Side-chain swaps in a nanobody against a uracil-DNA glycosylase-like protein

The starting design is a nanobody (VHH) modelled against a uracil-DNA glycosylase-like domain-containing protein from Bacillota. Its CDR1, CDR2 and nearby framework lie across a largely helical surface, while CDR3 reaches over to the adjoining loops and the C-terminal tail.

Target sequence, possibly one domain of the protein: MLVGFDPITSKEPYVLILGSMPSITSLEKQEYYGFAHNHFWKFMANIFAMPTDTYEQKKAIIRKRHLALWDVIHSCEREGSLDSAIRKERVNDIAGFIQKHTTIRLVICNGKKSYELYQKHFQNLGVSCVYLGSTSNANRSIKENILYEQWKQTLWEALGYGNKTM

Starting nanobody: EVQLLESGGGEVQPGGSLRLSCAASGFTFSKYTMSWYRQAPGKQREWVSVIGLNGWTLYAESVKGRFTISRDNAKNTLYLQMSSLRAEDTAVYYCTSHRFDDDDPDLLEEYWGQGTLVTVKP

Predicted structure:
């Protein structure tokens, strides 16, 4: 039985980012997206211009940028790290989290499995939901450069960015 | 006063090489994500490459393997090494920088240079 992580959240999250279930490496390290070849933290670092040399710095991005980070799956059985190997999943109380954090205006599902589970269990919560291609390097369905621009555009729009300092 | 000054553009034959530089001033260079964009005549501006604070790089598919982005924080300079140039690389190349204010996380600070023209002759 594998058990996922508790959420990381800013004080007033605008965007909730949901994976499906942490990889084996992430569980071993006890860090969200702990596998070095997962693109998530490279994207966050570049999108938000913040350092990611330590896990505390990675968590600081979530806390300072009006984000919350969690997974749809609370616990499951799985051999390996592939989403296709997930069995007997129990989901986290995402509905309760969204009700508690009323500032959330967008849910981003990091990958198709996350999105499918979210739609299955949490339809009609009154918050917009989109999925983006998974940041896992196992994702071969979209080129990394296109994925980066999709994550950047989605996050910048949802967080209300667009002003220039001059 | 913030300035981003591109240089190194010019005319080159197909298969040739150029190195673009972007000299930055007026901000703490090491705190910014740096990017290159380009715009060909009659085309929409497109992203070329980005390099973050940790030195992590990403490239547009059309330039991957041919272009190398780098930064020298001691010299406040961003570079783009361009190799195996093709006619479709002809464009004005722009240096850009962005970060978010430490005190106001909703405030995007984004700066753009004036651009430098790269022409790949037929």
């Amino acid at each position: 039985m594998l058990v996922g992580f508790d959420p990381i959240t800013s004080k007033e999250p605008y965007v909730l980012i949901l994976g499906s279930m942490p990889s084996i490496t992430s569980l071993e390290k006890q860090e969200y997206y702990g596998f070095a070849h997962n693109h998530f933290w490279k994207f966050m670092a570049n999108i938000f211009a913040m350092p990611t040399d330590t896990y505390e710095q990675k968590k600081a991005i979530i806390r300072k940028r009006h984000l919350a980070l969690w997974d749809v799956i609370h616990s499951c059985e799985r051999e390996g790290s592939l989403d296709s190997a997930i069995r007997k999943e129990r989901v986290n109380d995402i509905a309760g989290f969204i009700q508690k954090h009323t500032t959330i205006r967008l849910v981003i599902c990091n990958g198709k499995k996350s999105y499918e589970l979210y739609q299955k269990h949490f339809q009609n919560l009154g918050v917009s939901c989109v999925y983006l291609g998974s940041t896992s390097n196992a994702n071969r369905s979209i080129k990394e450069n296109i994925l980066y621009e999709q994550w950047k555009q989605t996050l910048w729009e949802a967080l209300g960015y667009g002003n220039k300092t001059m | 006063e913030v300035q981003l000054l591109e240089s190194g553009g010019g005319e080159v034959q197909p298969g040739g090489s150029l190195r673009l530089s972007c000299a930055a001033s007026g901000f703490t260079f090491s705190k910014y994500t740096m990017s290159w964009y380009r715009q060909a005549p009659g085309k929409q501006r497109e992203w070329v490459s980005v390099i973050g604070l940790n030195g992590w790089t990403l490239y547009a598919e059309s330039v991957k393997g041919r272009f190398t982005i780098s930064r020298d924080n001691a010299k406040n300079t961003l570079y783009l090494q361009m190799s195996s140039l093709r006619a479709e690389d002809t464009a004005v190349y722009y240096c850009t920088s962005h970060r978010f204010d430490d005190d106001d996380p909703d405030l995007l600070e984004e700066y753009w240079g004036q651009g430098t023209l790269v022409t790949v002759k037929p």

Numbering is sequential along each chain and follows no antibody scheme. The binder's Thr33, Gly52 and His98 all hydrogen bond to target Asn46, and its Phe100 sits among target Phe48, Arg65, Trp156 and Tyr161. The structures here are computed, so every effect on binding is a prediction rather than a measurement. Each mutant is a nanobody made from, and compared with, the current lead, meaning the best design so far.

The first mutant combines p.Arg99Gln and p.Pro105Leu in CDR3. Arg99 only grazes target Ala49, while Pro105 rests on target His66 and hydrogen bonds through its backbone to Arg65 and Tyr161. Predicted binding is essentially unchanged, so the starting design stays. Gln99 gains a hydrogen bond to the Ala49 backbone, but Leu105 merely leans on Arg65, and the gain and losses may cancel.

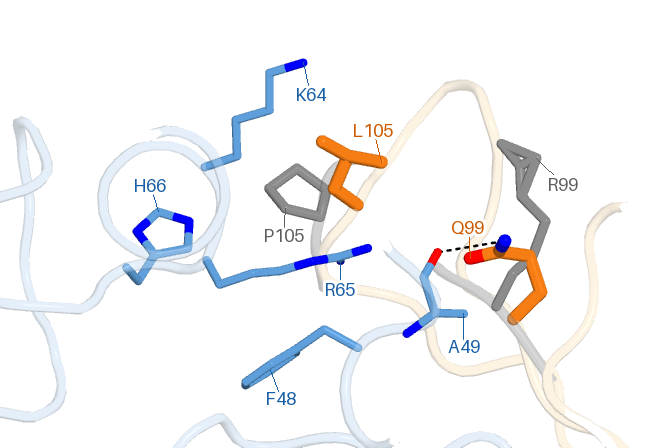
The p.Arg99Gln and p.Pro105Leu swaps, with old side chains in gray, new ones in orange, and target residues including Ala49, Arg65 and His66 in blue. Throughout, dashed lines are the polar contacts of just the one model drawn; only those that persist from model to model count as bonds in the text.

Next come p.Asn54Asp in CDR2 and p.Glu110Leu in CDR3. Asn54 hydrogen bonds to target Thr52 and Asp53, and Glu110 just brushes target Trp156 and Thr165. Predicted binding is much stronger, and this becomes the current lead. Asp54 forms a salt bridge with target Lys42, and Leu110 settles against Thr165. Both charge pairing and added nonpolar contact could help, but their shares can't be separated here.

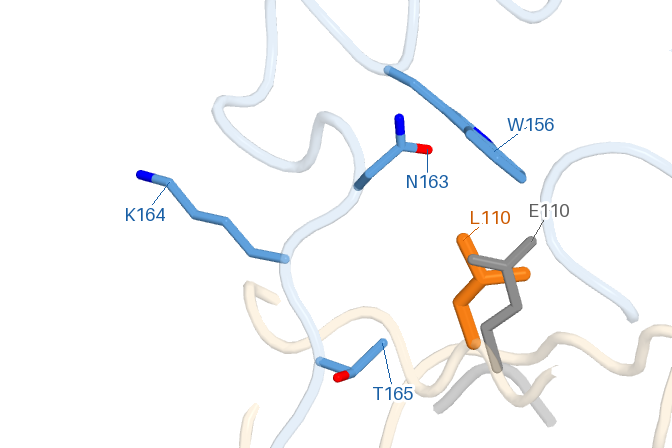
The p.Glu110Leu swap beside target Trp156, Lys164 and Thr165.

Another mutant pairs p.Ile51Ser in CDR2 with p.His98Tyr in CDR3. Ile51 hardly reaches target Asn46, whereas His98 hydrogen bonds to the target backbone at Asn46 and Ile47 and lies against Trp156. The pair is computed to be strongly unfavorable. Tyr98 keeps those bonds, but Ser51 has no lasting target contact, and binder Thr33 and Gly52 lose their bonds to Asn46. Either swap may shift the neighboring loops.

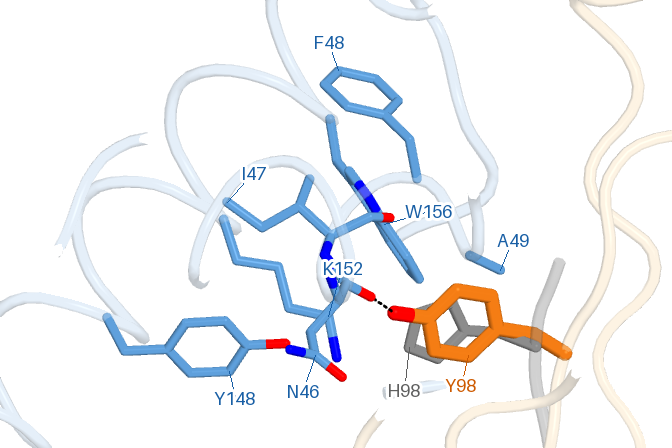
The p.His98Tyr swap among target Asn46, Ile47, Ala49 and Trp156.

In CDR2, p.Leu53Trp replaces a leucine that rests on target Ala49. This is predicted to destabilize the complex severely. No reliable bound arrangement emerges, so there are no contacts to interpret, though the indole may be too large for the site.

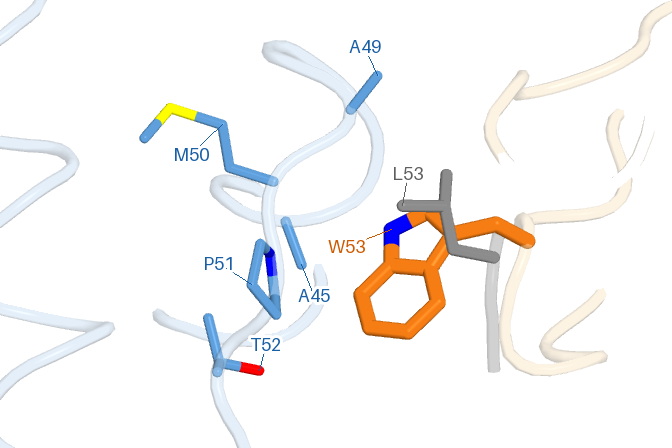
The p.Leu53Trp swap near target Ala49, Met50 and Pro51.

The swaps p.Thr33Met in CDR1 and p.Leu108Thr in CDR3 come together. Thr33 hydrogen bonds to the backbone of target Asn46, and Leu108 lies against target Trp156 and Tyr161. The mutant underperforms badly in silico and cannot be placed with confidence. A long methionine might crowd Asn46, or threonine might cover the aromatic rings less well.

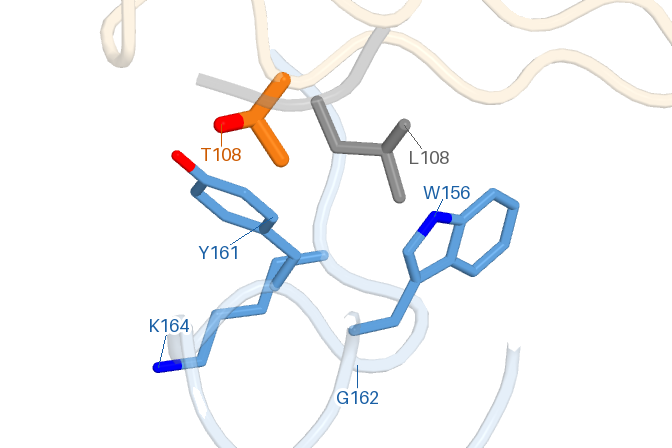
The p.Leu108Thr swap, laid onto the earlier design's pose, with target Trp156, Tyr161 and Lys164.

The next mutant carries p.Lys31Asn in CDR1 and the reversion p.Asp54Asn. Lys31 skims target Ala49, and Asp54 pairs with target Lys42. Predicted binding is much weaker. Asn31 remains marginal, while Asn54 holds no steady contact, and binder Leu58 and Glu61 lose their hold on target Asn145. The missing salt bridge is a plausible cause, although the swap at 31 could contribute.

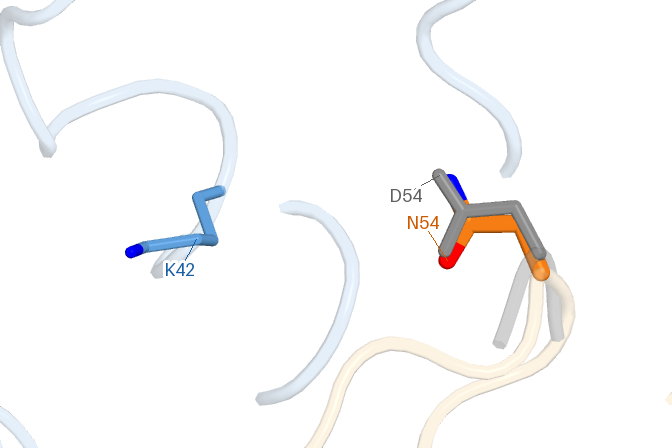
The p.Asp54Asn swap opposite target Lys42.

With p.Phe100Met, the change falls on the CDR3 ring lodged among target Phe48, Arg65, Trp156 and Tyr161. It is expected to reduce affinity. Met100 adds a main-chain hydrogen bond with Phe48 but no longer touches Trp156, suggesting that a broad ring fills this aromatic site better than a flexible chain.

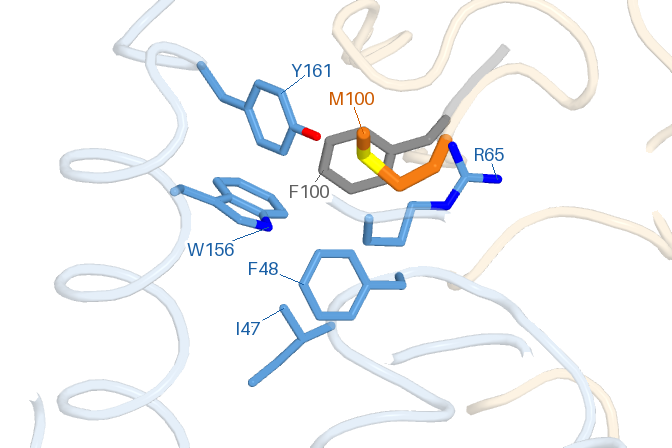
The p.Phe100Met swap among target Phe48, Arg65, Trp156 and Tyr161.

On its own, p.Thr33Ile removes the hydroxyl that bonds to the backbone of target Asn46. The swap is computed to be highly unfavorable. The model finds no dependable binding mode, leaving open whether lost polarity or added bulk is responsible.

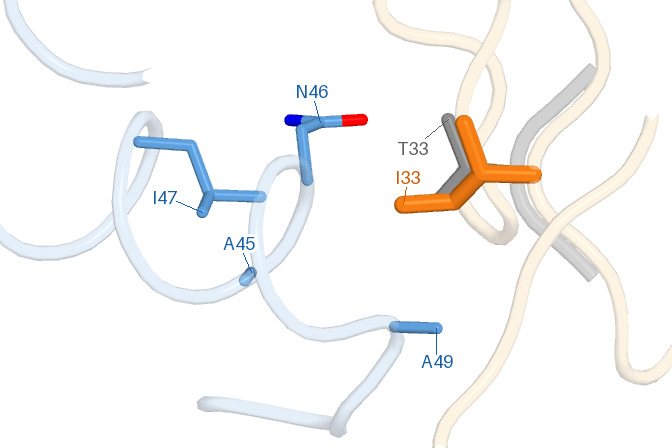
The p.Thr33Ile swap near target Asn46, Ile47 and Ala49.

Combining p.Thr33Ile with p.Asp54Asn alters both the residue bonded to target Asn46 and the one paired with target Lys42. Predicted binding is far weaker than the current lead's. Ile33 does sit against target Asn46 and Ala49, but the salt bridge is gone, as is the bond from binder Gly52 to Asn46. The new nonpolar contact apparently cannot compensate.

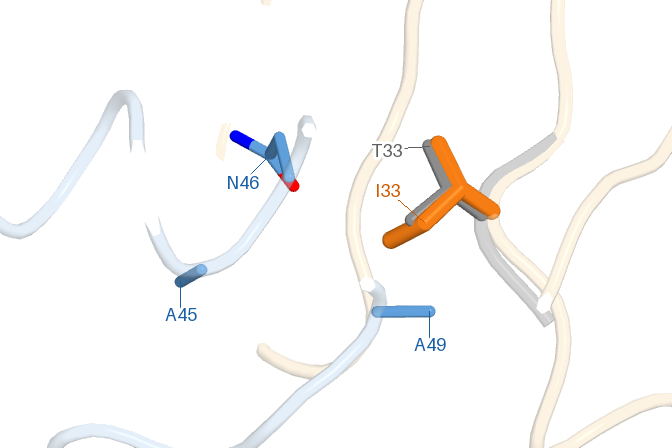
The p.Thr33Ile swap of this double mutant, with target Ala45, Asn46 and Ala49.

Back in CDR3, p.His98Ile replaces the imidazole that bonds to the target backbone at Asn46 and Ile47 and touches Trp156. It is predicted to destabilize the complex greatly. No trustworthy pose results, perhaps because an aliphatic side chain cannot supply those hydrogen bonds.

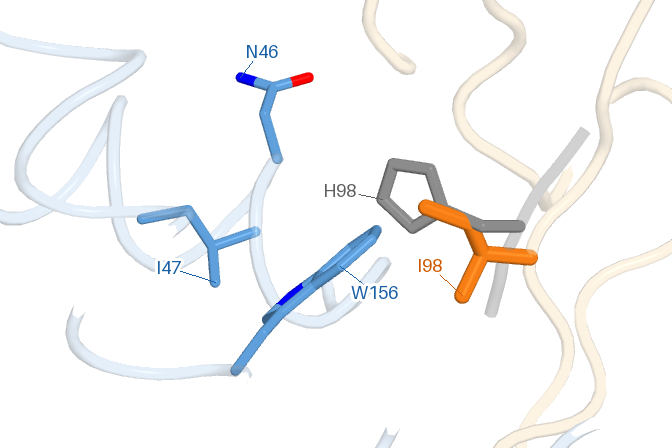
The p.His98Ile swap with target Asn46, Ile47 and Trp156.

The p.Leu53Phe mutant puts a ring where leucine meets target Ala49. It underperforms in silico. Phe53 spreads over target Ala45, Ala49, Met50 and Pro51, yet binder Gly52 and Glu61 lose their hydrogen bonds to target Asn46 and Asn145, respectively. Together with the tryptophan result, this suggests that aromatic bulk here disturbs how CDR2 sits.

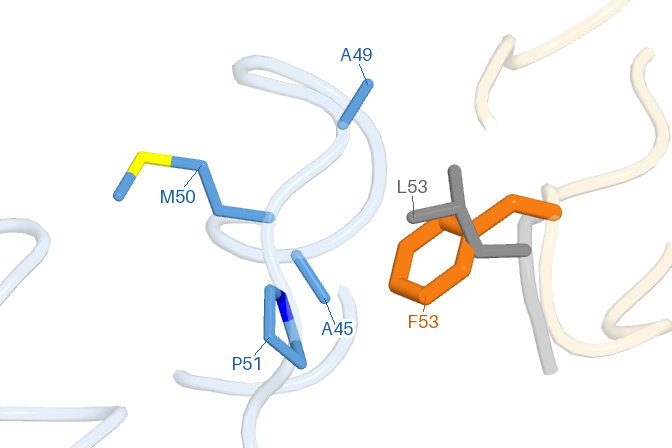
The p.Leu53Phe swap with target Ala45, Ala49, Met50 and Pro51.

Then p.His98Tyr appears alone, at the histidine that engages target Asn46, Ile47 and Trp156. Predicted binding is weaker. Tyr98 keeps the Asn46 bond and reaches target Tyr148 and Lys152, but the Ile47 bond disappears, along with the one from binder Tyr37 to Lys152. Tyrosine is probably too long, and the heavier loss in the earlier pairing suggests that p.Ile51Ser adds a cost there.

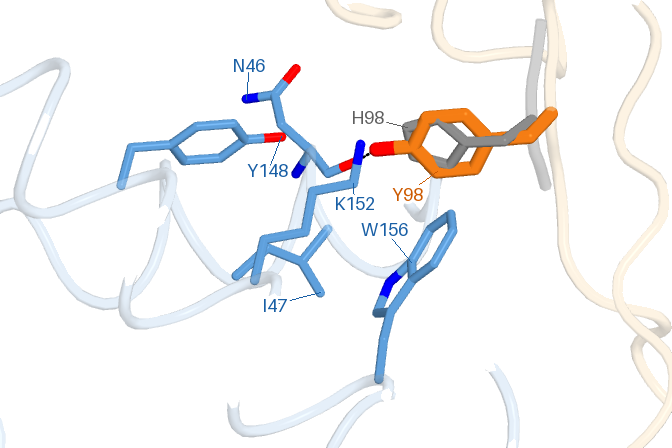
The lone p.His98Tyr swap with target Asn46, Ile47, Tyr148, Lys152 and Trp156.

Another pairing is p.Lys31Arg with p.His98Pro. Lys31 makes only glancing contact with target Ala49, while His98 holds the target backbone at Asn46 and Ile47. The combination is expected to reduce affinity sharply, and its placement is uncertain. Proline lacks histidine's hydrogen-bonding groups and restricts the backbone, making it the likelier culprit, though it is not tested alone.

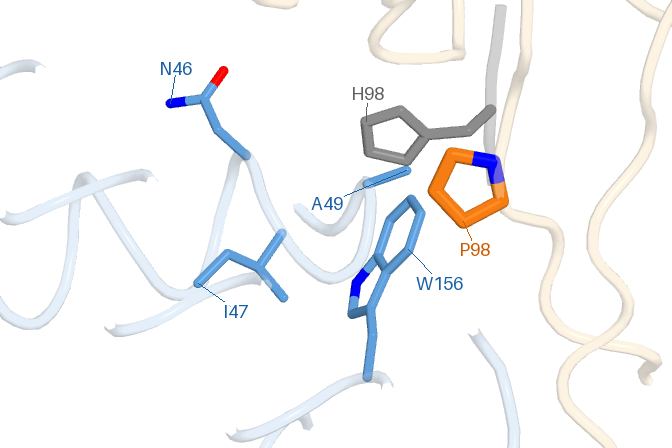
The p.His98Pro swap near target Asn46, Ile47 and Trp156.

The following mutant has p.Thr33Val and p.Leu53Ile, where threonine bonds to the backbone of target Asn46 and leucine touches target Ala49. It outperforms the current lead in silico and takes its place. Val33 nestles against Asn46 and Ala49, and Ile53 meets target Met50 and Pro51, although binder Gly52 loses its bond to Asn46. Neither swap can be credited alone. Still, valine is about the size of threonine, so the trouble with isoleucine at 33 looks more like excess bulk than a missing hydroxyl.

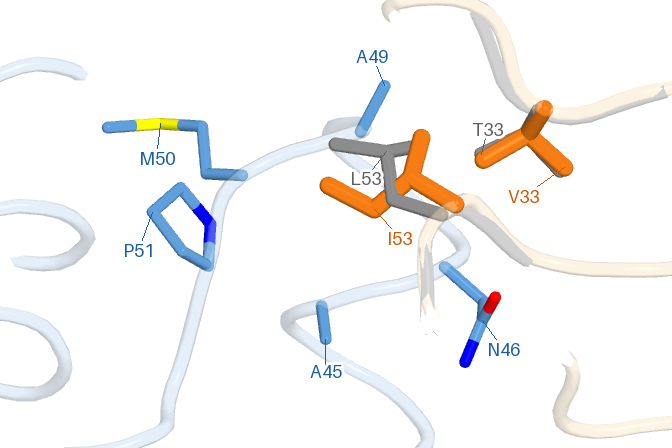
The p.Thr33Val and p.Leu53Ile swaps with target Asn46, Ala49, Met50 and Pro51.

In CDR3, p.Arg99Trp is joined by p.Asp106His. In the current lead, Arg99 lies against target Ala49 and Asp106 hydrogen bonds to target His66. The pair is computed to be very unfavorable. Trp99 scarcely reaches Ala49, whereas His106 bonds to target Tyr14 and contacts both it and His66. These contacts don't explain so large a loss.

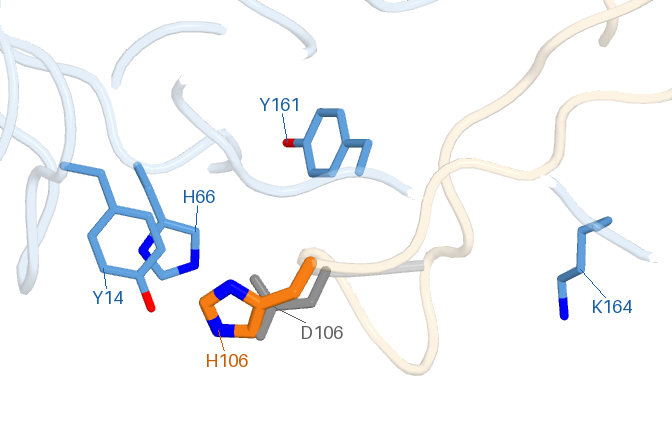
The p.Asp106His swap with target Tyr14, His66 and Tyr161.

The single swap p.Asp106Leu replaces the same aspartate bonded to target His66. It is expected to enhance affinity and is carried forward. Leu106 fits among target Tyr14, His66, Leu159 and Tyr161 and makes a main-chain hydrogen bond with Tyr161, which binder Asp104 now also engages. This largely nonpolar patch probably suits leucine better than a carboxylate, which is costly to take out of water.

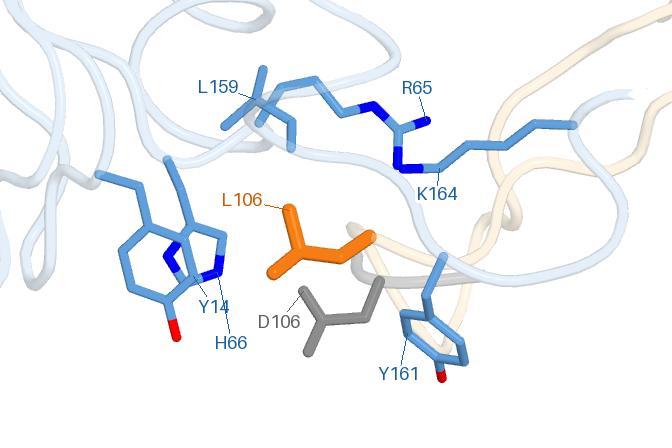
The p.Asp106Leu swap among target Tyr14, His66, Leu159 and Tyr161.

With p.Asp101Tyr, the swap affects a CDR3 residue whose backbone bonds to target Arg65. Predicted binding is weaker. Tyr101 keeps that bond, but binder Phe100 and Asp102 lose their backbone bonds to target Arg65 and Lys64, respectively. The aspartate may therefore help to shape the loop.

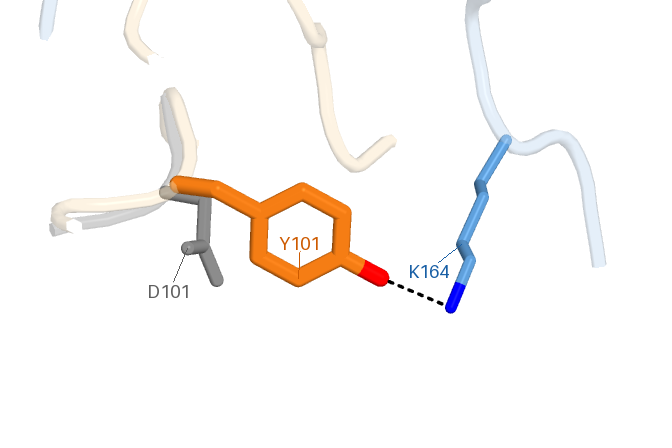
The p.Asp101Tyr swap with target Lys164.

The best design overall carries p.Thr33Val, p.Leu53Ile, p.Asn54Asp, p.Asp106Leu and p.Glu110Leu. Its predicted binding is much stronger than the starting design's, and its interface is modelled with confidence.

Final nanobody: EVQLLESGGGEVQPGGSLRLSCAASGFTFSKYVMSWYRQAPGKQREWVSVIGIDGWTLYAESVKGRFTISRDNAKNTLYLQMSSLRAEDTAVYYCTSHRFDDDDPLLLELYWGQGTLVTVKP

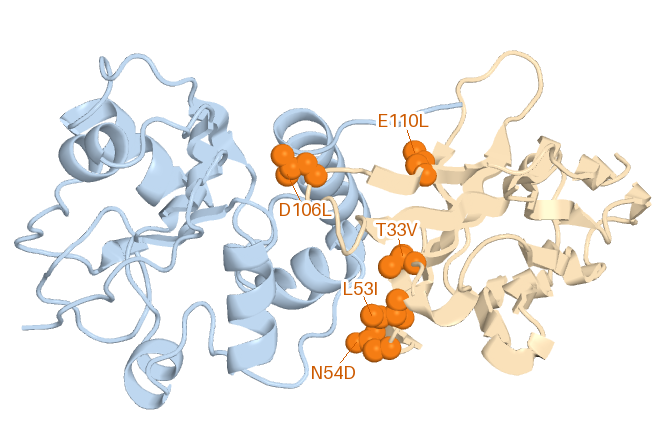
The whole final complex, with the target in pale blue, the binder in pale orange and side chains that differ from the start as orange spheres.

Against this target, the predictions favor a close fit around target Asn46 to Pro51. On the binder, that means histidine at 98 to bond to the target backbone, a small branched residue at 33, and an aliphatic one at 53. Aspartate is favored at binder position 54, with the caveats that it is never changed alone and that its salt bridge to target Lys42 is not among the final design's contacts.

In CDR3, the models favor phenylalanine at 100 against target Phe48 and Trp156, and leucine at 106 in the patch around target Tyr14 and Tyr161. Binder Leu108 and Leu110 cover target Trp156 and Lys164, while the loop's backbone bonds to target Lys64, Arg65 and Tyr161. The binder's Tyr37, Trp47, Trp56 and Leu58 also line the interface but are untested. The predictions argue against larger residues at binder position 33, aromatics at 53, methionine at 100, tyrosine at 101 and replacing His98. Be wary, too, of a bigger side chain that touches more of the target while its neighbors lose their hydrogen bonds.